# Refining a minibinder against an AhpD family protein

The target is an alkylhydroperoxidase AhpD family core domain protein from Bacillota.

Target sequence: MNEAFKESGIAMPLKGGKTVTEENRYLTGLDLQNPLYGNEIAERYVWLPDDFAKALPAFLTELQFGDFASRAGLDSKTRELLIISALAALGGSEMQVKAHFNGALKAGNSKEEIVCVLVQAMPYMGIPRLFNALNSIREYFN

Starting binder: SSLRDIAVLGYLKTFLIGAAIFKDSGNPELREIGNKILDEILEQVRDYFGDPNDPAVQEVEAQVDEIKSR

Backbone model:
């Protein structure tokens, strides 16, 4: 087998950047989530049936923060810019865009940097979705 | 589980959209951030699925190659 991975595909080290296991995924994720977002998601969805009210926020904590955000390959500033731009491009995610604007600020991004990234997303989202995203963060500019 | 596998792949595909946004920027600093995002996406899909022949890994690798060729 060729020791080097394909050059035209990004050459990745064979050593993984994995940081969590089944046993520690939740608590690792919670430690990363809480400083930026607190328990907002868990509180927001307590009205769901009990199993879902617990399982869905826990799944988010484990996946987004435990499996993804704990990895060393992207720093917190960059990861939050990536998340907010992708959310804006999806559309219909204005509540999440607003929450991640705050998270991106807490991660050390300036308001100007975050708006710049949202504007860069315009070819992927169109003008109406861009303004929906911008409207969602209006309160941070007063 | 199968639900987690689907969610991981969906999350990575969403991140590919973000990577493309950065890579299409006229700002060289944002393009370099796009390169870092693409590198992380590749490492993450390979770490999670493990097998370099897994169709999920090959699909993400192909999309990264497409974005880098723009």
């Amino acid at each position: 087998m060729n020791e080097a991975f394909k050059e035209s595909g990004i050459a990745m080290p064979l050593k993984g950047g994995k940081t969590v296991t089944e046993e520690n995924r939740y608590l690792t994720g919670l430690d990363l989530q809480n400083p930026l977002y607190g328990n907002e998601i868990a509180e927001r969805y307590v009205w769901l049936p009990d199993d879902f009210a617990k399982a869905l926020p826990a799944f988010l904590t484990e996946l987004q923060f435990g499996d993804f955000a704990s990895r060393a390959g992207l720093d917190s500033k960059t990861r939050e810019l990536l998340i907010i731009s992708a959310l804006a491009a999806l559309g219909g995610s204005e509540m999440q865009v607003k929450a991640h604007f705050n998270g991106a600020l807490k991660a050390g991004n300036s308001k100007e940097e975050i708006v710049c990234v949202l504007v860069q997303a315009m070819p992927y989202m169109g003008i109406p979705r861009l303004f929906n995203a911008l409207n969602s963060i209006r309160e941070y500019f007063n | 589980s199968s639900l987690r596998d689907i969610a991981v792949l969906g999350y990575l595909k969403t991140f590919l959209i973000g990577a493309a946004i950065f890579k299409d920027s006229g700002n060289p600093e944002l393009r370099e951030i796009g390169n870092k995002i693409l590198d992380e996406i590749l490492e993450q899909v390979r770490d999670y699925f493990g097998d370099p022949n897994d169709p999920a890994v090959q699909e993400v690798e192909a999309q990264v190659d497409e974005i880098k060729s723009r």

All structures and changes in binding described here are computed predictions, and none has been checked by measurement.

## 1. Ile37Thr

Ile37Thr, in the binder's second helix, is predicted to improve binding. The smaller, more polar threonine touches the same target residues as isoleucine, Leu74 and Leu82, so the local contacts offer little explanation. The benefit may come from the first helix settling differently, since binder Ile17 now reaches target Ala86 and Leu90. This becomes the working design.

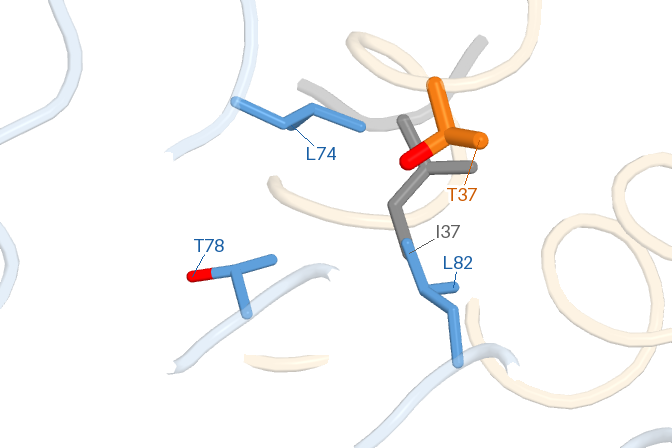
Ile37Thr, with the old side chain in gray, the new one in orange, and target Leu74, Thr78 and Leu82 in blue. Only one of the repeated predictions is pictured each time, with dashes for its possible hydrogen bonds; the text counts only contacts that most of the models share.

## 2. Thr14Ile

Thr14Ile, in the first helix, is also predicted to improve binding. Threonine only grazes target Ala86, whereas isoleucine packs against target Ile83. Trading a hydroxyl for more hydrocarbon probably suits this nonpolar patch, and the edit is kept.

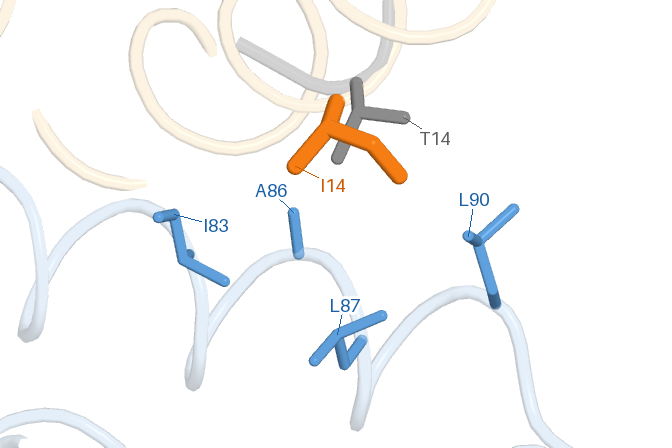
Thr14Ile beside target Ile83, Ala86, Leu87 and Leu90.

## 3. Ala7Val and Tyr11Leu

Together, Ala7Val and Tyr11Leu improve predicted binding. Both first-helix positions keep their target partners, Phe59 for the valine and Gln64 and Phe68 for the leucine, and both add Leu63. Binder Leu3 also gains target Leu56 and Phe59. Better hydrophobic packing plausibly outweighs a lost salt bridge from binder Arg4 to target Asp67. Both edits go forward, their separate contributions unknown.

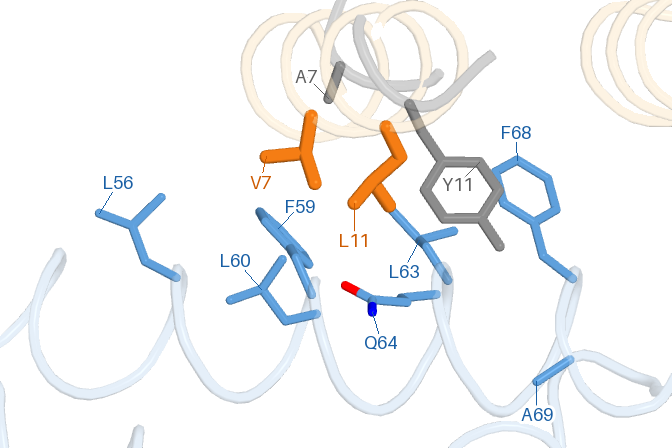
Ala7Val and Tyr11Leu with target Phe59, Leu63, Gln64 and Phe68.

## 4. Phe15Tyr

Phe15Tyr leaves predicted binding essentially unchanged. The first-helix ring stays against target Arg79, Leu82 and Ile83, adding contact with Phe68 and a hydrogen bond to Arg79. Losses elsewhere, including binder Ile14's contact with target Ile83, may cancel those gains. The working design keeps phenylalanine.

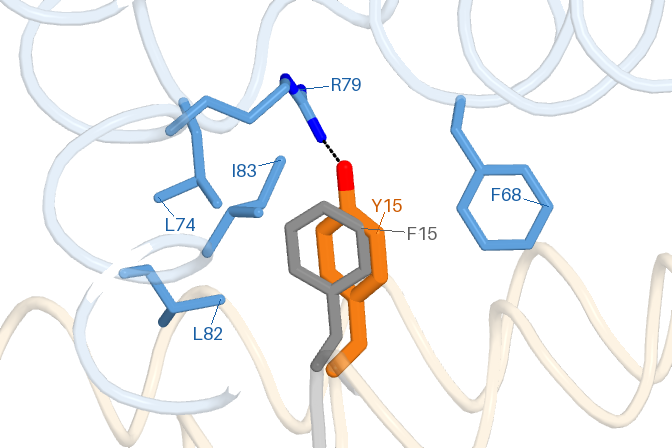
Phe15Tyr among target Phe68, Arg79, Leu82 and Ile83.

## 5. Ile21Trp

Ile21Trp is predicted to impair binding severely. Isoleucine, late in the first helix, nestles against target Ser85, Ala121 and Tyr124. With tryptophan the binder cannot be placed reliably, probably because the indole is too large for that space. The edit is dropped.

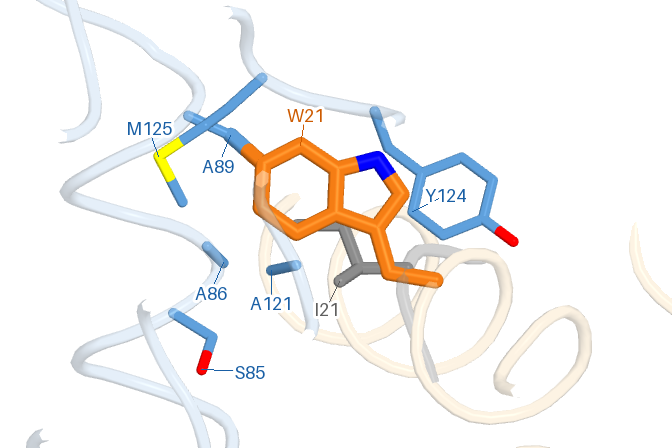
Ile21Trp near target Ser85, Ala121 and Tyr124.

## 6. Leu11Tyr and Leu12Phe

Combining Leu11Tyr with Leu12Phe impairs predicted binding. The restored tyrosine touches target Gln64 and Phe68 but gives up Leu63, while position 12 still contacts only Phe68. The larger rings may fit less well, though either edit could be responsible. Both leucines stay.

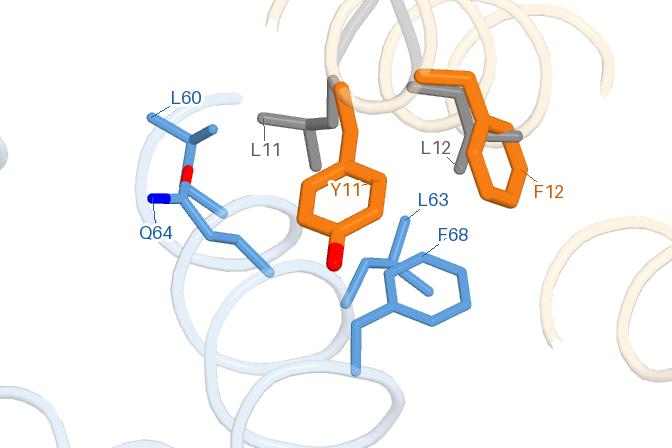
Leu11Tyr and Leu12Phe beside target Leu63, Gln64 and Phe68.

## 7. Leu11Asp and Phe22Val

For Leu11Asp with Phe22Val, the prediction is sharply impaired binding. Aspartate hydrogen-bonds to target Gln64 but loses Leu63 and Phe68, bringing a charge to a largely oily surface. Valine, at the end of the first helix, keeps target Leu82 but loses Leu81 and Val117. Thinner packing at both sites is the likely cost, and neither edit is kept.

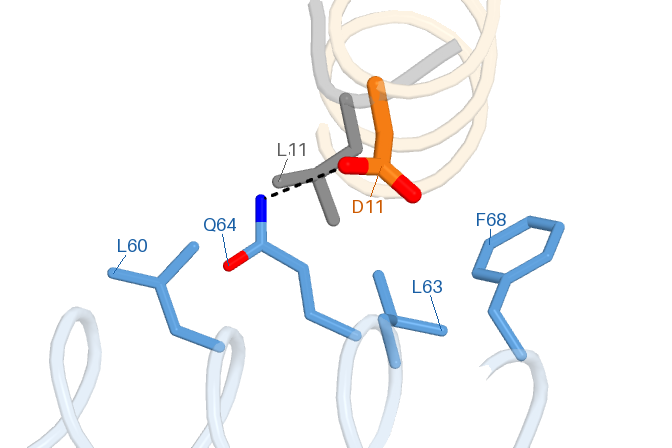
Leu11Asp with target Leu63, Gln64 and Phe68.

## 8. Leu30Tyr

Leu30Tyr makes little difference to predicted binding. Early in the second helix, tyrosine keeps leucine's contact with target Gln120 and adds Val117. There seems to be room for the ring but no clear reward, so leucine remains.

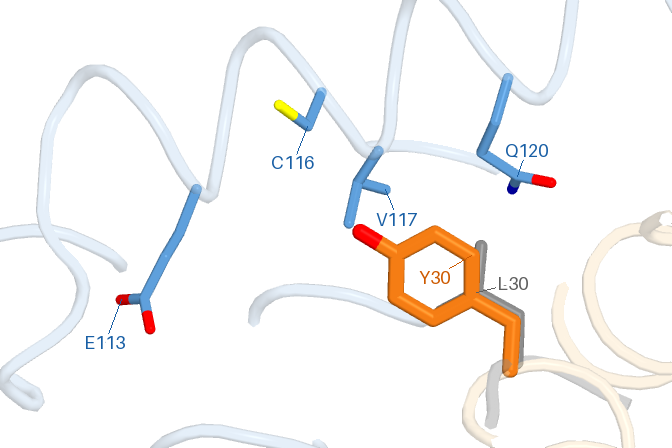
Leu30Tyr near target Val117 and Gln120.

## 9. Ile14Thr, Gly18Val and Gln44Tyr

Ile14Thr, Gly18Val and Gln44Tyr together are predicted to impair binding greatly. No dependable pose emerges, so only the old contacts offer clues. Threonine undoes an earlier gain. Binder Gly18 lies close to target Leu82 and Ala86, where valine may not fit, and tyrosine could crowd target Phe68 and Arg71, which binder Gln44 touches. All three are discarded without a single culprit identified.

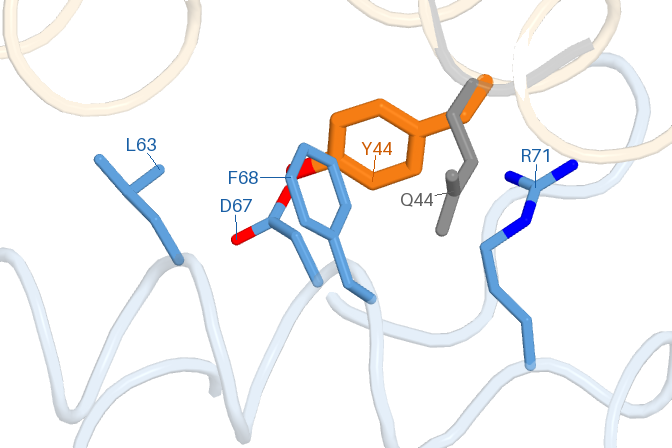
Gln44Tyr, overlaid on the earlier design's pose, with target Asp67, Phe68 and Arg71.

## 10. Asp24Lys, Ile33Met and Lys36Leu

With Asp24Lys, Ile33Met and Lys36Leu, binding is predicted to be impaired. Position 24 loses its faint contact with target Tyr124. In the second helix, methionine keeps target Thr78 and trades Leu82 for Leu81. Leucine cannot make lysine's hydrogen bond to the backbone of target Gly73, and scarcely reaches Leu74. These losses may add up, and the working design stands.

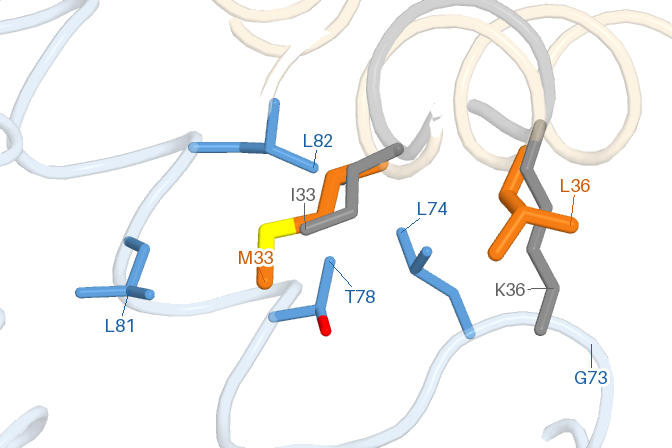
Ile33Met and Lys36Leu beside target Gly73, Leu74, Thr78, Leu81 and Leu82.

## 11. Phe22Tyr

On its own, Phe22Tyr is predicted to impair binding. The ring keeps target Leu82 and Val117 but loses Leu81. Its hydroxyl finds no hydrogen-bond partner on the target and may displace the ring from this hydrophobic pocket. Phenylalanine is retained.

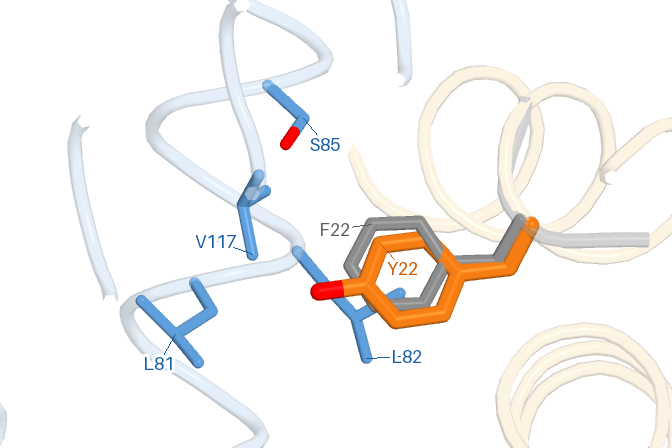
Phe22Tyr among target Leu81, Leu82, Ser85 and Val117.

## 12. Leu3Ser, Leu30Glu and Asp47Tyr

A large impairment of binding is predicted for Leu3Ser, Leu30Glu and Asp47Tyr. Serine abandons target Leu56 and Phe59, and glutamate hardly meets target Gln120. Tyrosine, on the second helix, lies against target Gly16 and Arg71 but cannot replace aspartate's salt bridge to that arginine. Both packing and charge pairing appear to suffer, and the set is dropped.

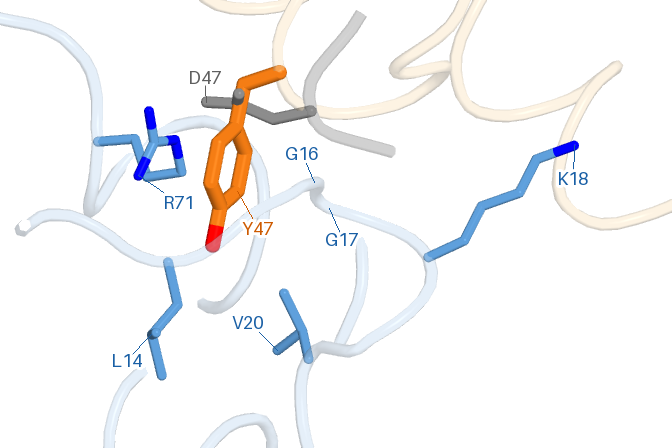
Asp47Tyr near target Gly16, Gly17, Lys18 and Arg71.

## 13. Leu11His

Leu11His is predicted to leave binding about the same. Histidine keeps only target Phe68, losing Leu63 and Gln64, but binder Val7 and Val8 gain target Leu60 and Phe68, respectively. That compensation may explain why leucine is not essential here, although it stays in the working design.

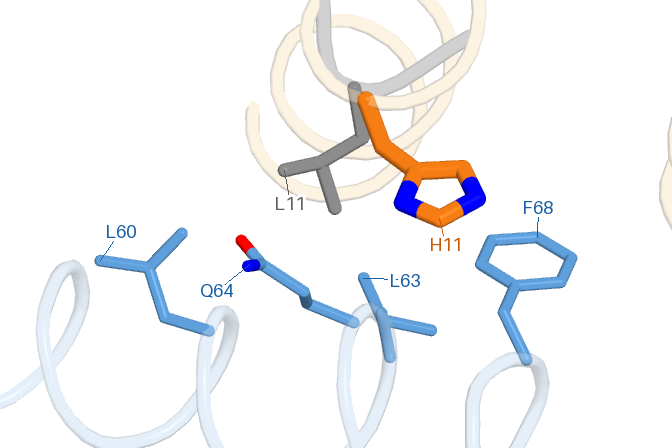
Leu11His with target Leu60, Leu63, Gln64 and Phe68.

## 14. Phe22Leu

Phe22Leu drastically impairs predicted binding. Phenylalanine spans target Leu81, Leu82 and Val117, whereas the leucine variant has no convincing bound pose. Since leucine is also hydrophobic, the pocket seems to need the ring's size and flat shape. The edit is not kept.

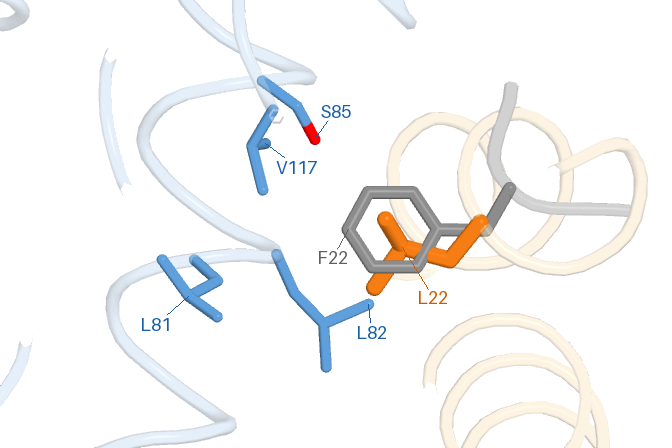
Phe22Leu beside target Leu81, Leu82, Ser85 and Val117.

## 15. Arg4Lys, Asp24Val and Ser25Asn

Arg4Lys, Asp24Val and Ser25Asn are jointly predicted to impair binding. Lysine preserves arginine's packing and its salt bridge to target Glu62. Valine gains packing and a backbone hydrogen bond with target Tyr124, and asparagine, in the loop, bonds to the backbone of target Gln120. These contacts do not explain the decline, though binder Ile17 and Phe22 lose target Leu90 and Leu81, respectively. None of the edits is adopted.

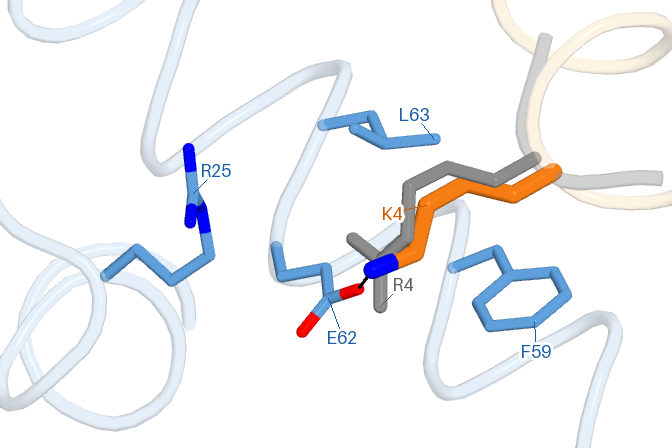
Arg4Lys near target Arg25, Phe59, Glu62 and Leu63.

## 16. Phe22Lys

Phe22Lys is expected to impair binding heavily. No trustworthy pose is found. Replacing the ring would remove its packing and put a charge among target Leu81, Leu82 and Val117, probably at a steep cost in lost hydration. The working design is unchanged.

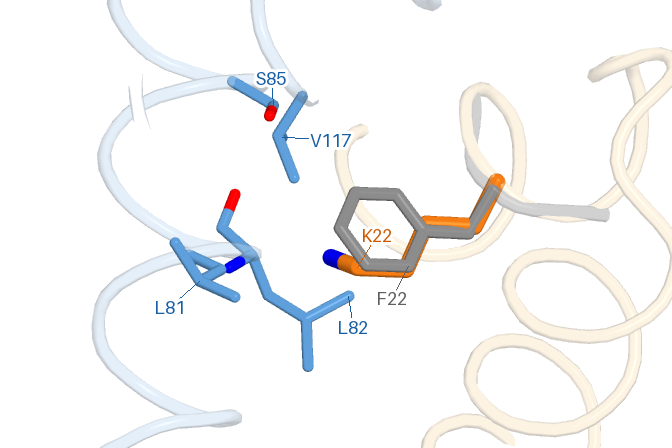
Phe22Lys, superimposed on the earlier design's pose, with target Leu81, Leu82 and Val117.

## 17. Ser1Asn, Phe22Ile and Leu30Trp

Predicted binding is strongly impaired by Ser1Asn, Phe22Ile and Leu30Trp together. Position 1 makes no lasting target contact either way. Isoleucine holds only target Leu82, and tryptophan swaps target Gln120 for Val117. The other results at position 22 make the missing ring the leading suspect, without isolating it. These edits are set aside.

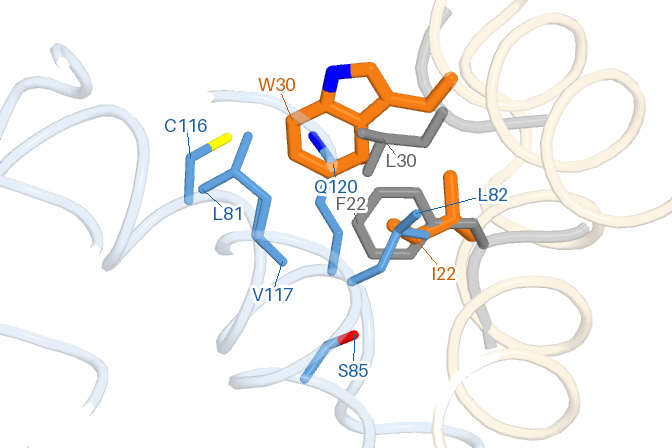
Phe22Ile and Leu30Trp with target Leu81, Leu82, Val117 and Gln120.

## 18. Phe15Tyr, Ile21Val and Gln44Val

Phe15Tyr, Ile21Val and Gln44Val together are predicted to improve binding. Tyrosine hydrogen-bonds to both Gln64 and Arg79 of the target, and adds Phe68 to its packing against Leu82 and Ile83. Binder Val21 keeps target Ala121 and Tyr124 while losing Ser85, and binder Val44 retains target Phe68 and Arg71 with a less polar side chain. Phe15Tyr alone was neutral, so the gain seems to require one or both valines, perhaps acting with the tyrosine. All three enter the working design.

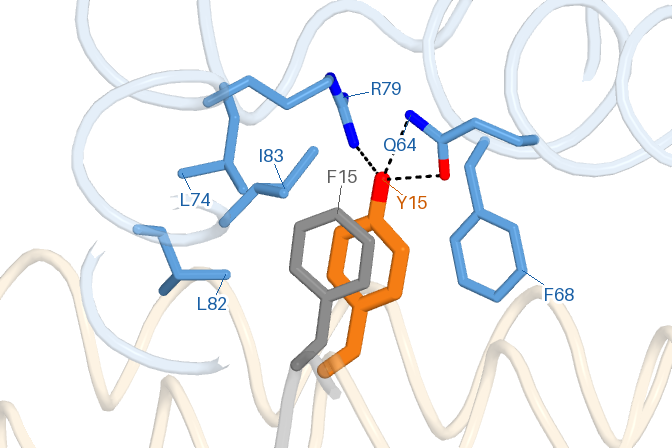
Phe15Tyr among target Gln64, Phe68, Arg79, Leu82 and Ile83.

## 19. Leu3Ile

Leu3Ile has no clear effect on predicted binding. Near the start of the first helix, leucine touches target Phe52, Leu56 and Phe59, while isoleucine keeps only Phe59. Partial hydrophobic contact apparently suffices here. Leucine stays.

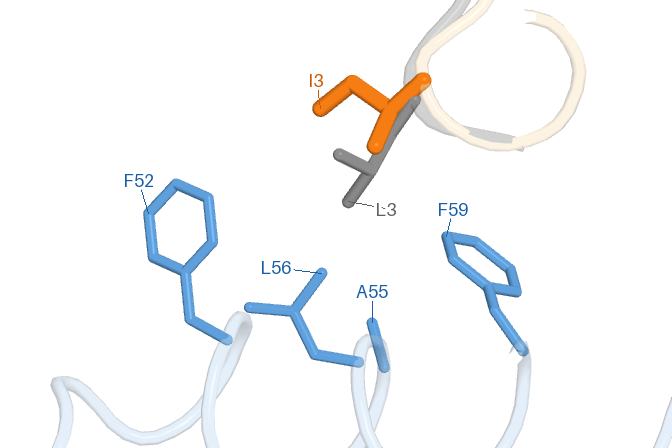
Leu3Ile beside target Phe52, Leu56 and Phe59.

## What this target wants from a binder

Design 18 is the best overall, with a confidently modelled interface and predicted binding much improved over the start. It carries Ala7Val, Tyr11Leu, Thr14Ile, Phe15Tyr, Ile21Val, Ile37Thr and Gln44Val.

Final binder: SSLRDIVVLGLLKIYLIGAAVFKDSGNPELREIGNKTLDEILEVVRDYFGDPNDPAVQEVEAQVDEIKSR

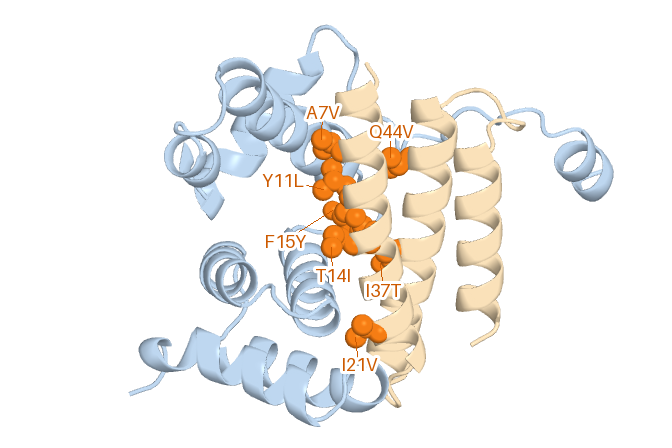
The final complex, with the target in pale blue, the binder in pale orange, and side chains changed from the start as orange spheres.

The predictions favor a hydrophobic first helix laid along the target's helices. Binder Phe22, against target Leu82, Ser85 and Val117, is the clearest requirement, since every design replacing it fares worse. Beside it, position 21 suits a compact branched side chain against target Ala121 and Tyr124. Aliphatic residues at binder positions 3, 7, 11 and 12 cover the target surface from Phe52 to Phe68, with isoleucine tolerated at 3 and histidine at 11. Isoleucine is preferred to threonine at 14. Position 15 takes an aromatic ring, with tyrosine favored in the company of Val21 and Val44.

On the second helix, the predictions favor threonine over isoleucine at 37, near target Leu82. The best design also keeps salt bridges around its hydrophobic contacts: binder Arg4 with target Glu62, binder Glu40 with target Arg79, and binder Glu43 and Asp47 with target Arg71, though none is tested alone.

The changes to avoid are great bulk at 21 and a smaller, charged or hydroxyl-bearing side chain at 22. Aspartate at 11, serine at 3 and valine at 18 are also suspect, but appear only in combinations. Extra hydrogen bonds do not by themselves promise better predicted binding, and seem most useful when the hydrophobic fit is preserved.